Q: What surface does this nanobody cover on its target, a DUF2442 domain-containing protein?

Target: MRKILSCEFNMDTACVELRLDDGTLLSIDCTAVENEVANSMYQRSELDWLIYNDPLAYAELVLNGEPQKYLKEVTNYKHLNN

Starting nanobody: DVQLVESGGGLVQPGGSLRLSCAASGFISSLKAMGWFRQAPGKEREFIGAITITGSIRYYAISERGRFTISRDNSKNTLYLQMNSLRPEDTAVYYCAAIREIKISGFVESDVDYWGQGTLVTVSS

Predicted complex (target, then binder):
């Protein structure tokens, strides 16, 4: 099992930076991810919230999950409830 | 299917710089990430780094020491490796690699779907 040794948002580079126990360094460009997967200001706000409040959850969504699908489901639900 | 063609290798003096290119052609819409490996004589092929096609995620082997920078030009479907402060131990055949599926395990040799033929870099005075 691969362990994450550190996971931090770097405000200067706008990247979530991970160091893994196998010697791999990952850099997630948060702006590039938003441009790639977010289609509205609401979707960008959802990603921004994760970045600032739970960067590990953000990284797991981007690396292991389906961020476009997640964002569509969250924003569709909000629209229907409004 | 997908062809990867490396270029830019050659003879360079210690302390010098080289920029390697890898042009991708064919069914490139299937690719998710591209990266670089190298193999020195008598050694196993080692990972240098990789980048997703969109540029959103970058991978580096921790031993890279910051001398090498990976970039990609999406309009040309070309992967680059900028190598600075070259040393004799950087002498190797450098390989371009591409994968169709990103995995949490990163960019490992056994997961590579496509390989280039390699370009030789010789660092010698």
């Amino acid at each position: 099992m691969r362990k994450i040794l550190s996971c931090e948002f770097n405000m200067d580079t706008a990247c979530v930076e991970l160091r893994l126990d196998d010697g791999t360094l990952l850099s997630i460009d948060c702006t590039a991810v938003e441009n790639e997967v977010a289609n509205s200001m609401y979707q960008r706000s959802e990603l921004d919230w994760l970045i600032y409040n739970d960067p590990l959850a953000y990284a797991e969504l981007v690396l292991n999950g389906e961020p476009q699908k997640y964002l569509k489901e969250v924003t569709n639900y909000k629209h229907l409830n409004n | 299917d997908v062809q990867l063609v490396e270029s830019g290798g050659g003879l360079v003096q210690p302390g010098g710089s080289l920029r390697l290119s890898c042009a991708a052609s064919g069914f490139i819409s299937s690719l998710k990430a591209m990266g670089w490996f190298r193999q020195a004589p008598g050694k196993e092929r080692e990972f240098i780094g990789a980048i997703t096609i969109t540029g959103s995620i970058r991978y580096y082997a921790i031993s890279e020491r910051g001398r090498f920078t990976i970039s990609r030009d999406n309009s040309k479907n070309t992967l680059y490796l900028q190598m600075n402060s070259l040393r004799p131990e950087d002498t190797a055949v450098y390989y371009c690699a591409a994968i169709r599926e990103i995995k949490i395990s990163g960019f490992v040799e056994s997961d590579v779907d496509y390989w280039g033929q390699g370009t030789l870099v010789t660092v010698s005075s």

A: It lies along a target strand, making backbone hydrogen bonds with G23, L25, S27 and D29, and reaches the helices nearby. Numbering is sequential along each chain, not an antibody scheme. Both the structures and the effects on binding are computed, not measured.

Q: The starting design is our first reference. In its CDR2, T54 touches and hydrogen-bonds to target E36. What does T54V do?

A: Computed binding goes down, and the variant cannot be placed reliably on the target. Valine has threonine's shape but no hydroxyl, so losing the bond to E36 is a plausible cause.

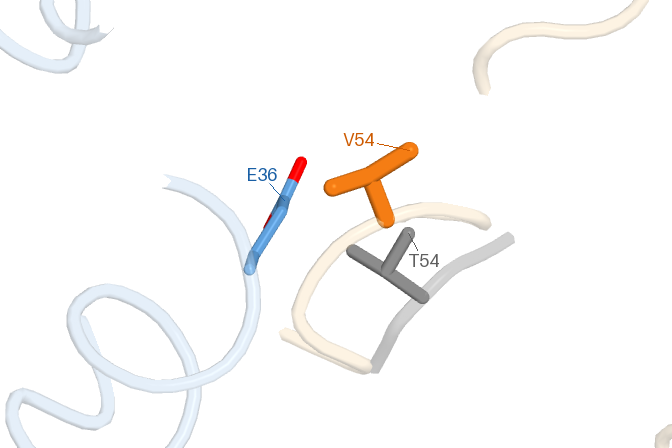
T54V laid onto the reference pose near target E36, with the old side chain gray, the new one orange and the target blue. Throughout, dashed lines are the polar contacts of just the one model drawn; the text follows the consensus of the predictions, so the two can differ.

Q: In CDR3, I104 rests against target N64. How does I104M fare?

A: It ranks about the same and is not kept. Methionine touches target I4, L63 and N64, with a backbone hydrogen bond to N64, but these contacts bring no clear advantage.

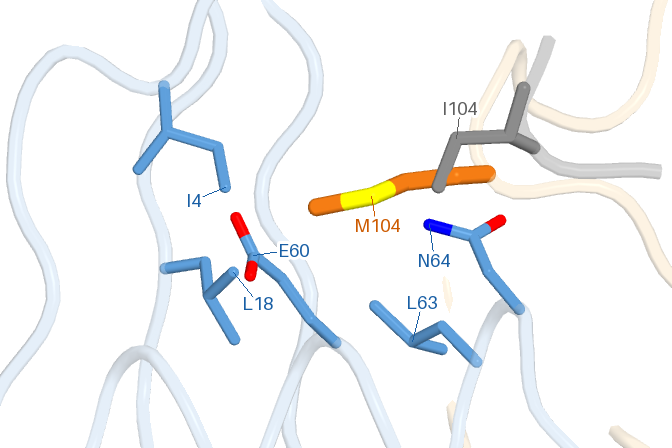
I104M with target I4, L18, E60, L63 and N64.

Q: In CDR2, S56 pairs its backbone with target D29, touches A32 and hydrogen-bonds to E36. What about S56I?

A: The calculation disfavors it and gives no dependable pose. Isoleucine cannot make serine's side-chain hydrogen bond, and its branching may fit poorly here.

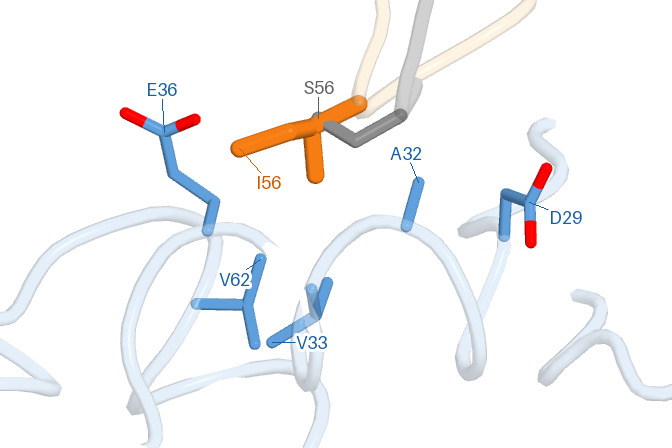
S56I with target D29, A32, V33, E36 and V62.

Q: S56W/I104M replaces that same serine and the isoleucine beside target N64. What follows?

A: This is expected to be a stronger binder and becomes the reference. Tryptophan keeps the bonds to target D29 and E36 while spreading over A32, V33, E36, V37 and P67. Binder M104 meets target A59, E60 and L63, binder I57 gains target L26, and binder T54 lets go of target E36. Since I104M alone was neutral, tryptophan probably drives the gain, its ring covering a hydrophobic patch while still donating a hydrogen bond.

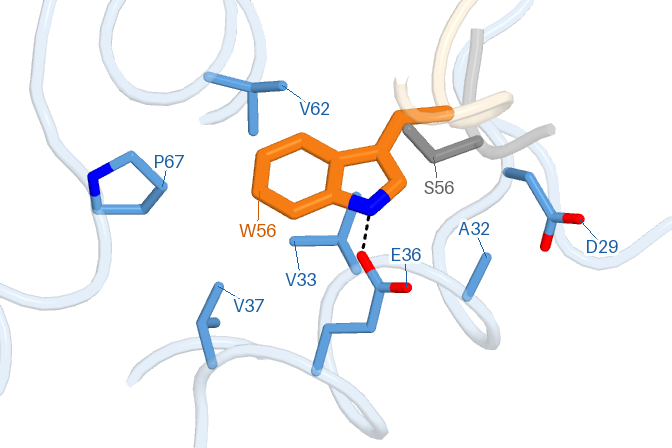
S56W with target D29, A32, V33, E36, V37 and P67.

Q: R58, in CDR2, pairs its backbone with target S27. How does R58Y compare?

A: It ranks worse, so arginine stays. Tyrosine makes the same backbone bond, leaving the difference unexplained by the contacts.

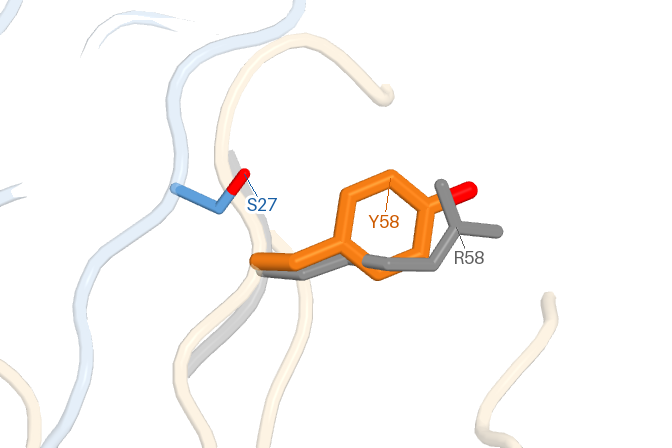
R58Y with target S27.

Q: Its neighbor I57 sits among target L26, I28, V62 and L63. What does I57L change?

A: Computed binding goes up, and the edit joins the reference. Leucine touches target L26, I28 and L63, gaining no new partner. Its shape may suit this hydrophobic spot in the current design, though the contacts do not show why.

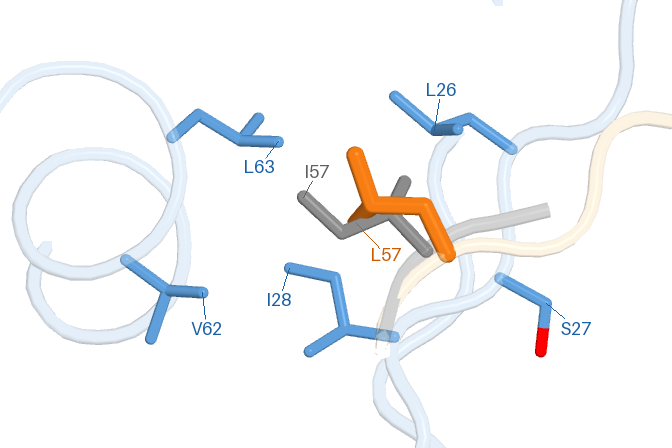
I57L with target L26, S27, I28, V62 and L63.

Q: Binder R58 now has a salt bridge to target D29 as well as its bond to S27. What happens with R58T?

A: It is predicted to weaken binding greatly. The backbone bond survives, but the salt bridge goes, and binder W56 loses target E36 and V37 while gaining L63. Binder S105 adds a backbone hydrogen bond to target R2. Arginine may help hold the loop so that the tryptophan sits well.

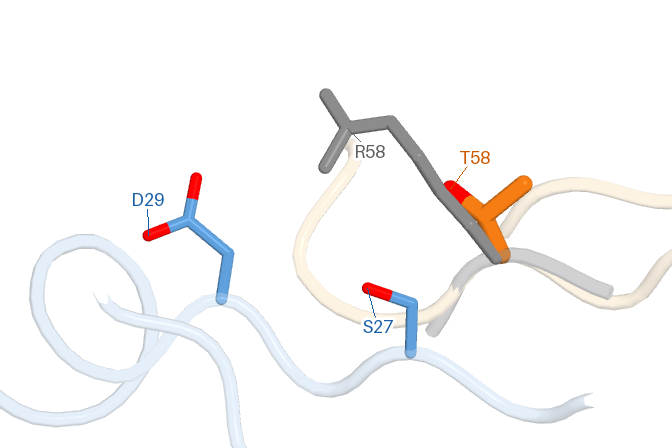
R58T with target S27 and D29.

Q: Binder W56 bonds to target D29 and E36 and covers A32, V33, V37, V62 and P67. And W56N?

A: That ranks far worse. Asparagine preserves the hydrogen bonds but nestles only against target A32 and V33, suggesting that the ring's broad nonpolar contact is what counts.

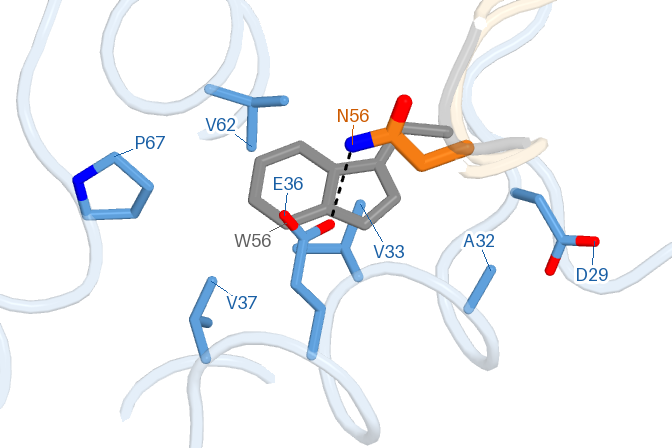
W56N with target D29, A32, V33, E36, V37, V62 and P67.

Q: W56Y/L57F changes that tryptophan and the leucine touching target L26, I28 and L63. What is the prediction?

A: The pair is strongly disfavored, and no trustworthy pose emerges. Tyrosine may cover too little, or phenylalanine may crowd its site, but the trial cannot separate them.

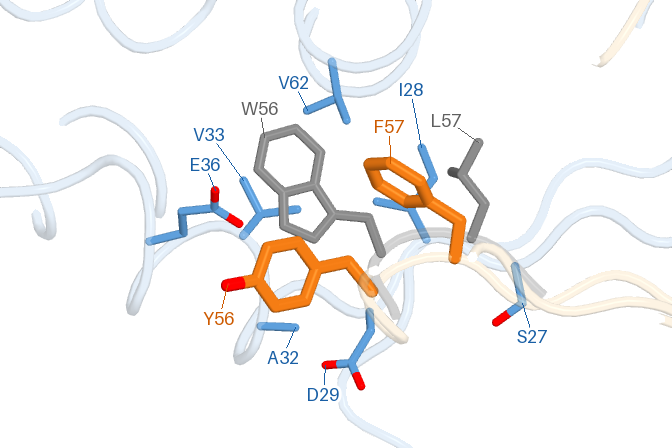
W56Y/L57F laid onto the reference pose near target I28, D29, V33, E36 and V62.

Q: In CDR3, G106 makes backbone hydrogen bonds to target D22 and T24. What does G106K do?

A: It is predicted to strengthen binding and is carried into the reference. Lysine keeps the backbone bond to target D22 and also lies against that residue, while the T24 bond disappears and binder I62 loses target R19. A positive side chain may suit this acidic loop, although no salt bridge appears.

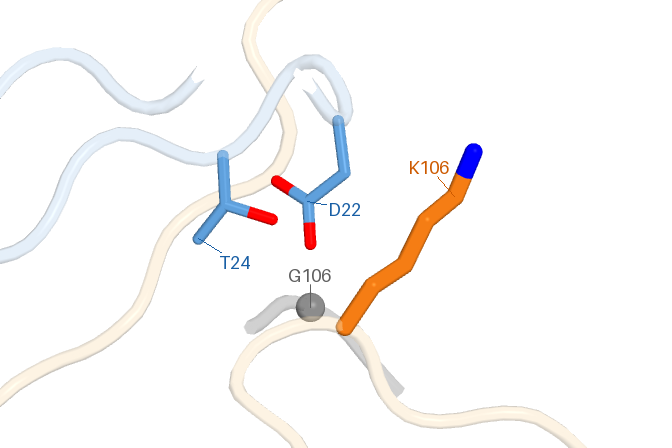
G106K with target D22 and T24.

Q: What of W56K/K106H, which replaces the ring on the target's helical patch and the lysine against target D22?

A: A much weaker binder is expected. Binder K56 forms a salt bridge with target E36 and touches A32 and V33, but misses V37, V62 and P67. Binder H106 touches and hydrogen-bonds to target D22. Losing the ring is a likely cause, though neither edit is isolated.

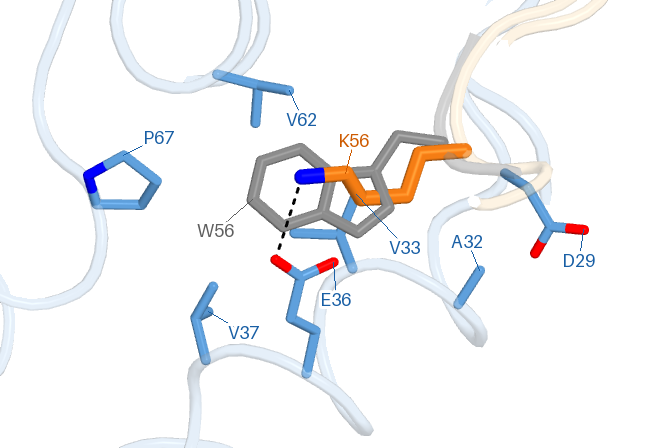
W56K with target D29, A32, V33, E36, V37, V62 and P67.

Q: With K106 in the binder, R58 still engages target S27 and D29. How does R58T fare here?

A: Computed binding again drops sharply. Threonine retains just the backbone bond, and binder W56 loses its close fit with target E36, V37 and P67. New contacts from binder T54 to target E36 and binder M104 to target L63 apparently cannot compensate.

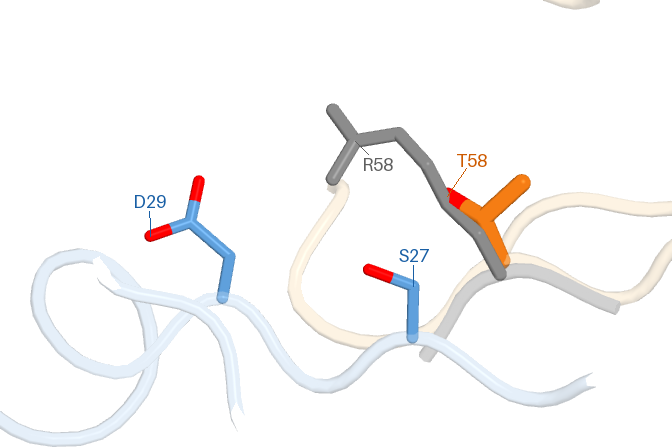
R58T with target S27 and D29.

Q: Binder L57 touches target L26, I28 and L63. What does reverting it with L57I do?

A: The ranking is essentially unchanged, and leucine stays. Isoleucine meets target I28, V62 and L63, while CDR3 gains contacts with target R2, L18 and L63. Leucine's earlier advantage thus seems to depend on context. Binder R58 also loses its salt bridge, so that bridge alone probably does not explain arginine's value.

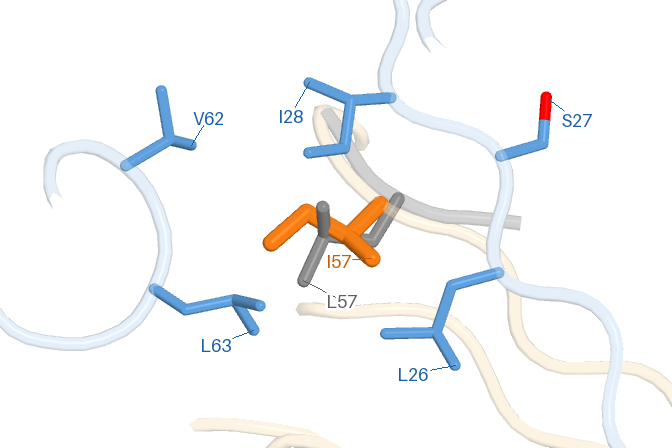
L57I with target L26, S27, I28, V62 and L63.

Q: Y59, in CDR2, lies over target T24 and L26, and binder K106 meets target D22. What about Y59E/K106Y?

A: The calculation disfavors it. Glutamate keeps the tyrosine's partners and adds a salt bridge to target R2, but binder Y106 finds no lasting contact. Binder W56 trades target E36 and V37 for L63. Either edit could be responsible.

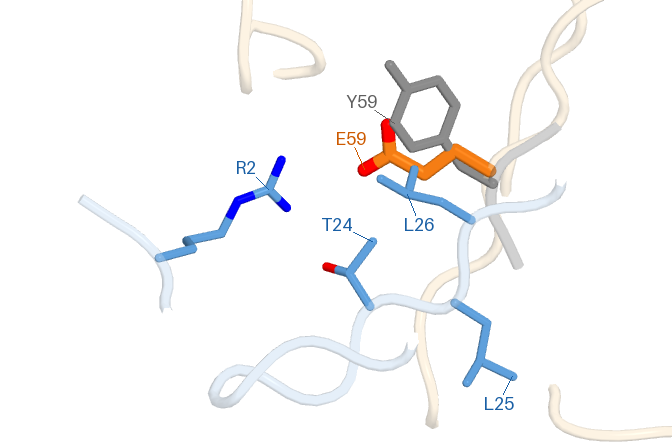
Y59E with target R2, T24, L25 and L26.

Q: Binder W56 spans the target patch from A32 and V33 to V62 and P67. How does W56T rank?

A: Far worse. Threonine keeps the backbone bond to target D29 and touches only A32 and V33, while binder K106 stops resting against target D22. Like asparagine, threonine seems too small for the patch.

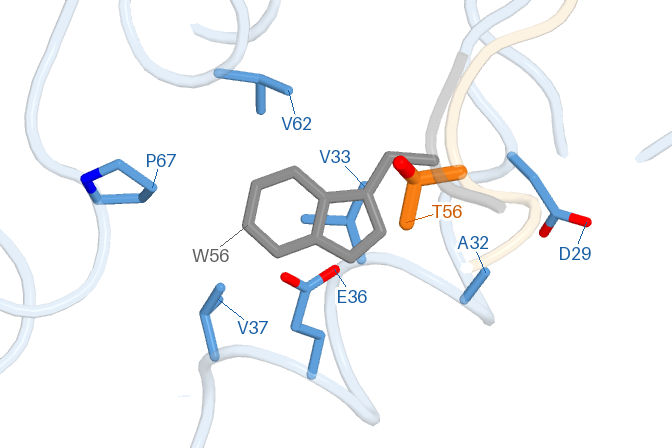
W56T with target D29, A32, V33, E36, V37, V62 and P67.

Q: And Y59K, replacing the ring over target T24 and L26?

A: It is predicted to weaken binding. Lysine reaches the same residues, but binder W56 again exchanges target E36 and V37 for L63, and binder T54 picks up target E36. Tyrosine may help keep CDR2 seated.

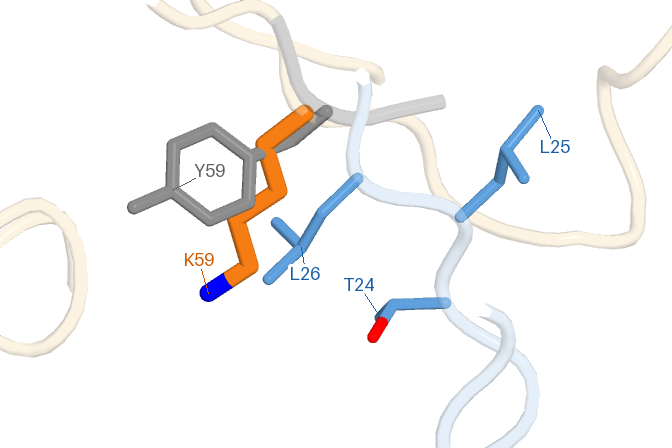
Y59K with target T24, L25 and L26.

Q: W56D/L57K alters the residue covering the helical patch and the one contacting target L26, I28 and L63. What results?

A: Computed binding falls steeply, with no reliable placement of the nanobody. Charges are probably costly on these largely nonpolar surfaces, though each edit's share is unknown.

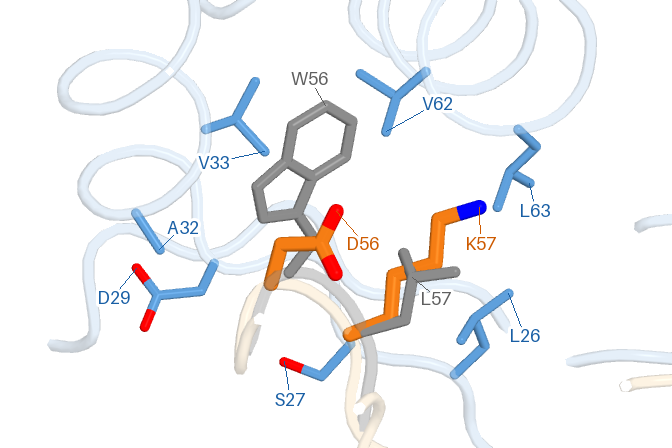
W56D/L57K laid onto the reference pose near target L26, D29, V33, V62 and L63.

Q: Which design ranks best overall?

A: The one carrying S56W/I57L/I104M/G106K, which ranks far above the start and has a confidently predicted interface.

Its sequence: DVQLVESGGGLVQPGGSLRLSCAASGFISSLKAMGWFRQAPGKEREFIGAITITGWLRYYAISERGRFTISRDNSKNTLYLQMNSLRPEDTAVYYCAAIREIKMSKFVESDVDYWGQGTLVTVSS

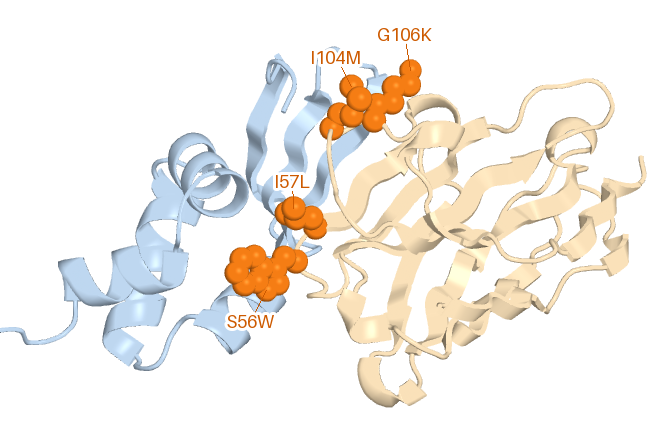
The whole final complex, with the target pale blue, the binder pale orange and side chains that differ from the start as orange spheres.

Q: What does this target want from a binder?

A: The predictions favor backbone pairing of binder positions 56, 58, 60 and 62 with target D29, S27, L25 and G23, respectively. On that frame they prefer tryptophan at 56, covering the helical patch and hydrogen-bonding to target E36. They also favor leucine or isoleucine at 57 against target I28 and L63, arginine at 58 near target D29, tyrosine at 59 over target T24 and L26, and lysine at 106 beside target D22. Methionine at 104 shows no benefit alone.

They disfavor small side chains at 56, threonine or tyrosine at 58, lysine at 59, and the combinations that put charges at 56 or 57 or other aromatic rings at both. Keeping hydrogen bonds or adding a salt bridge does not appear to make up for losing the tryptophan's broad contact.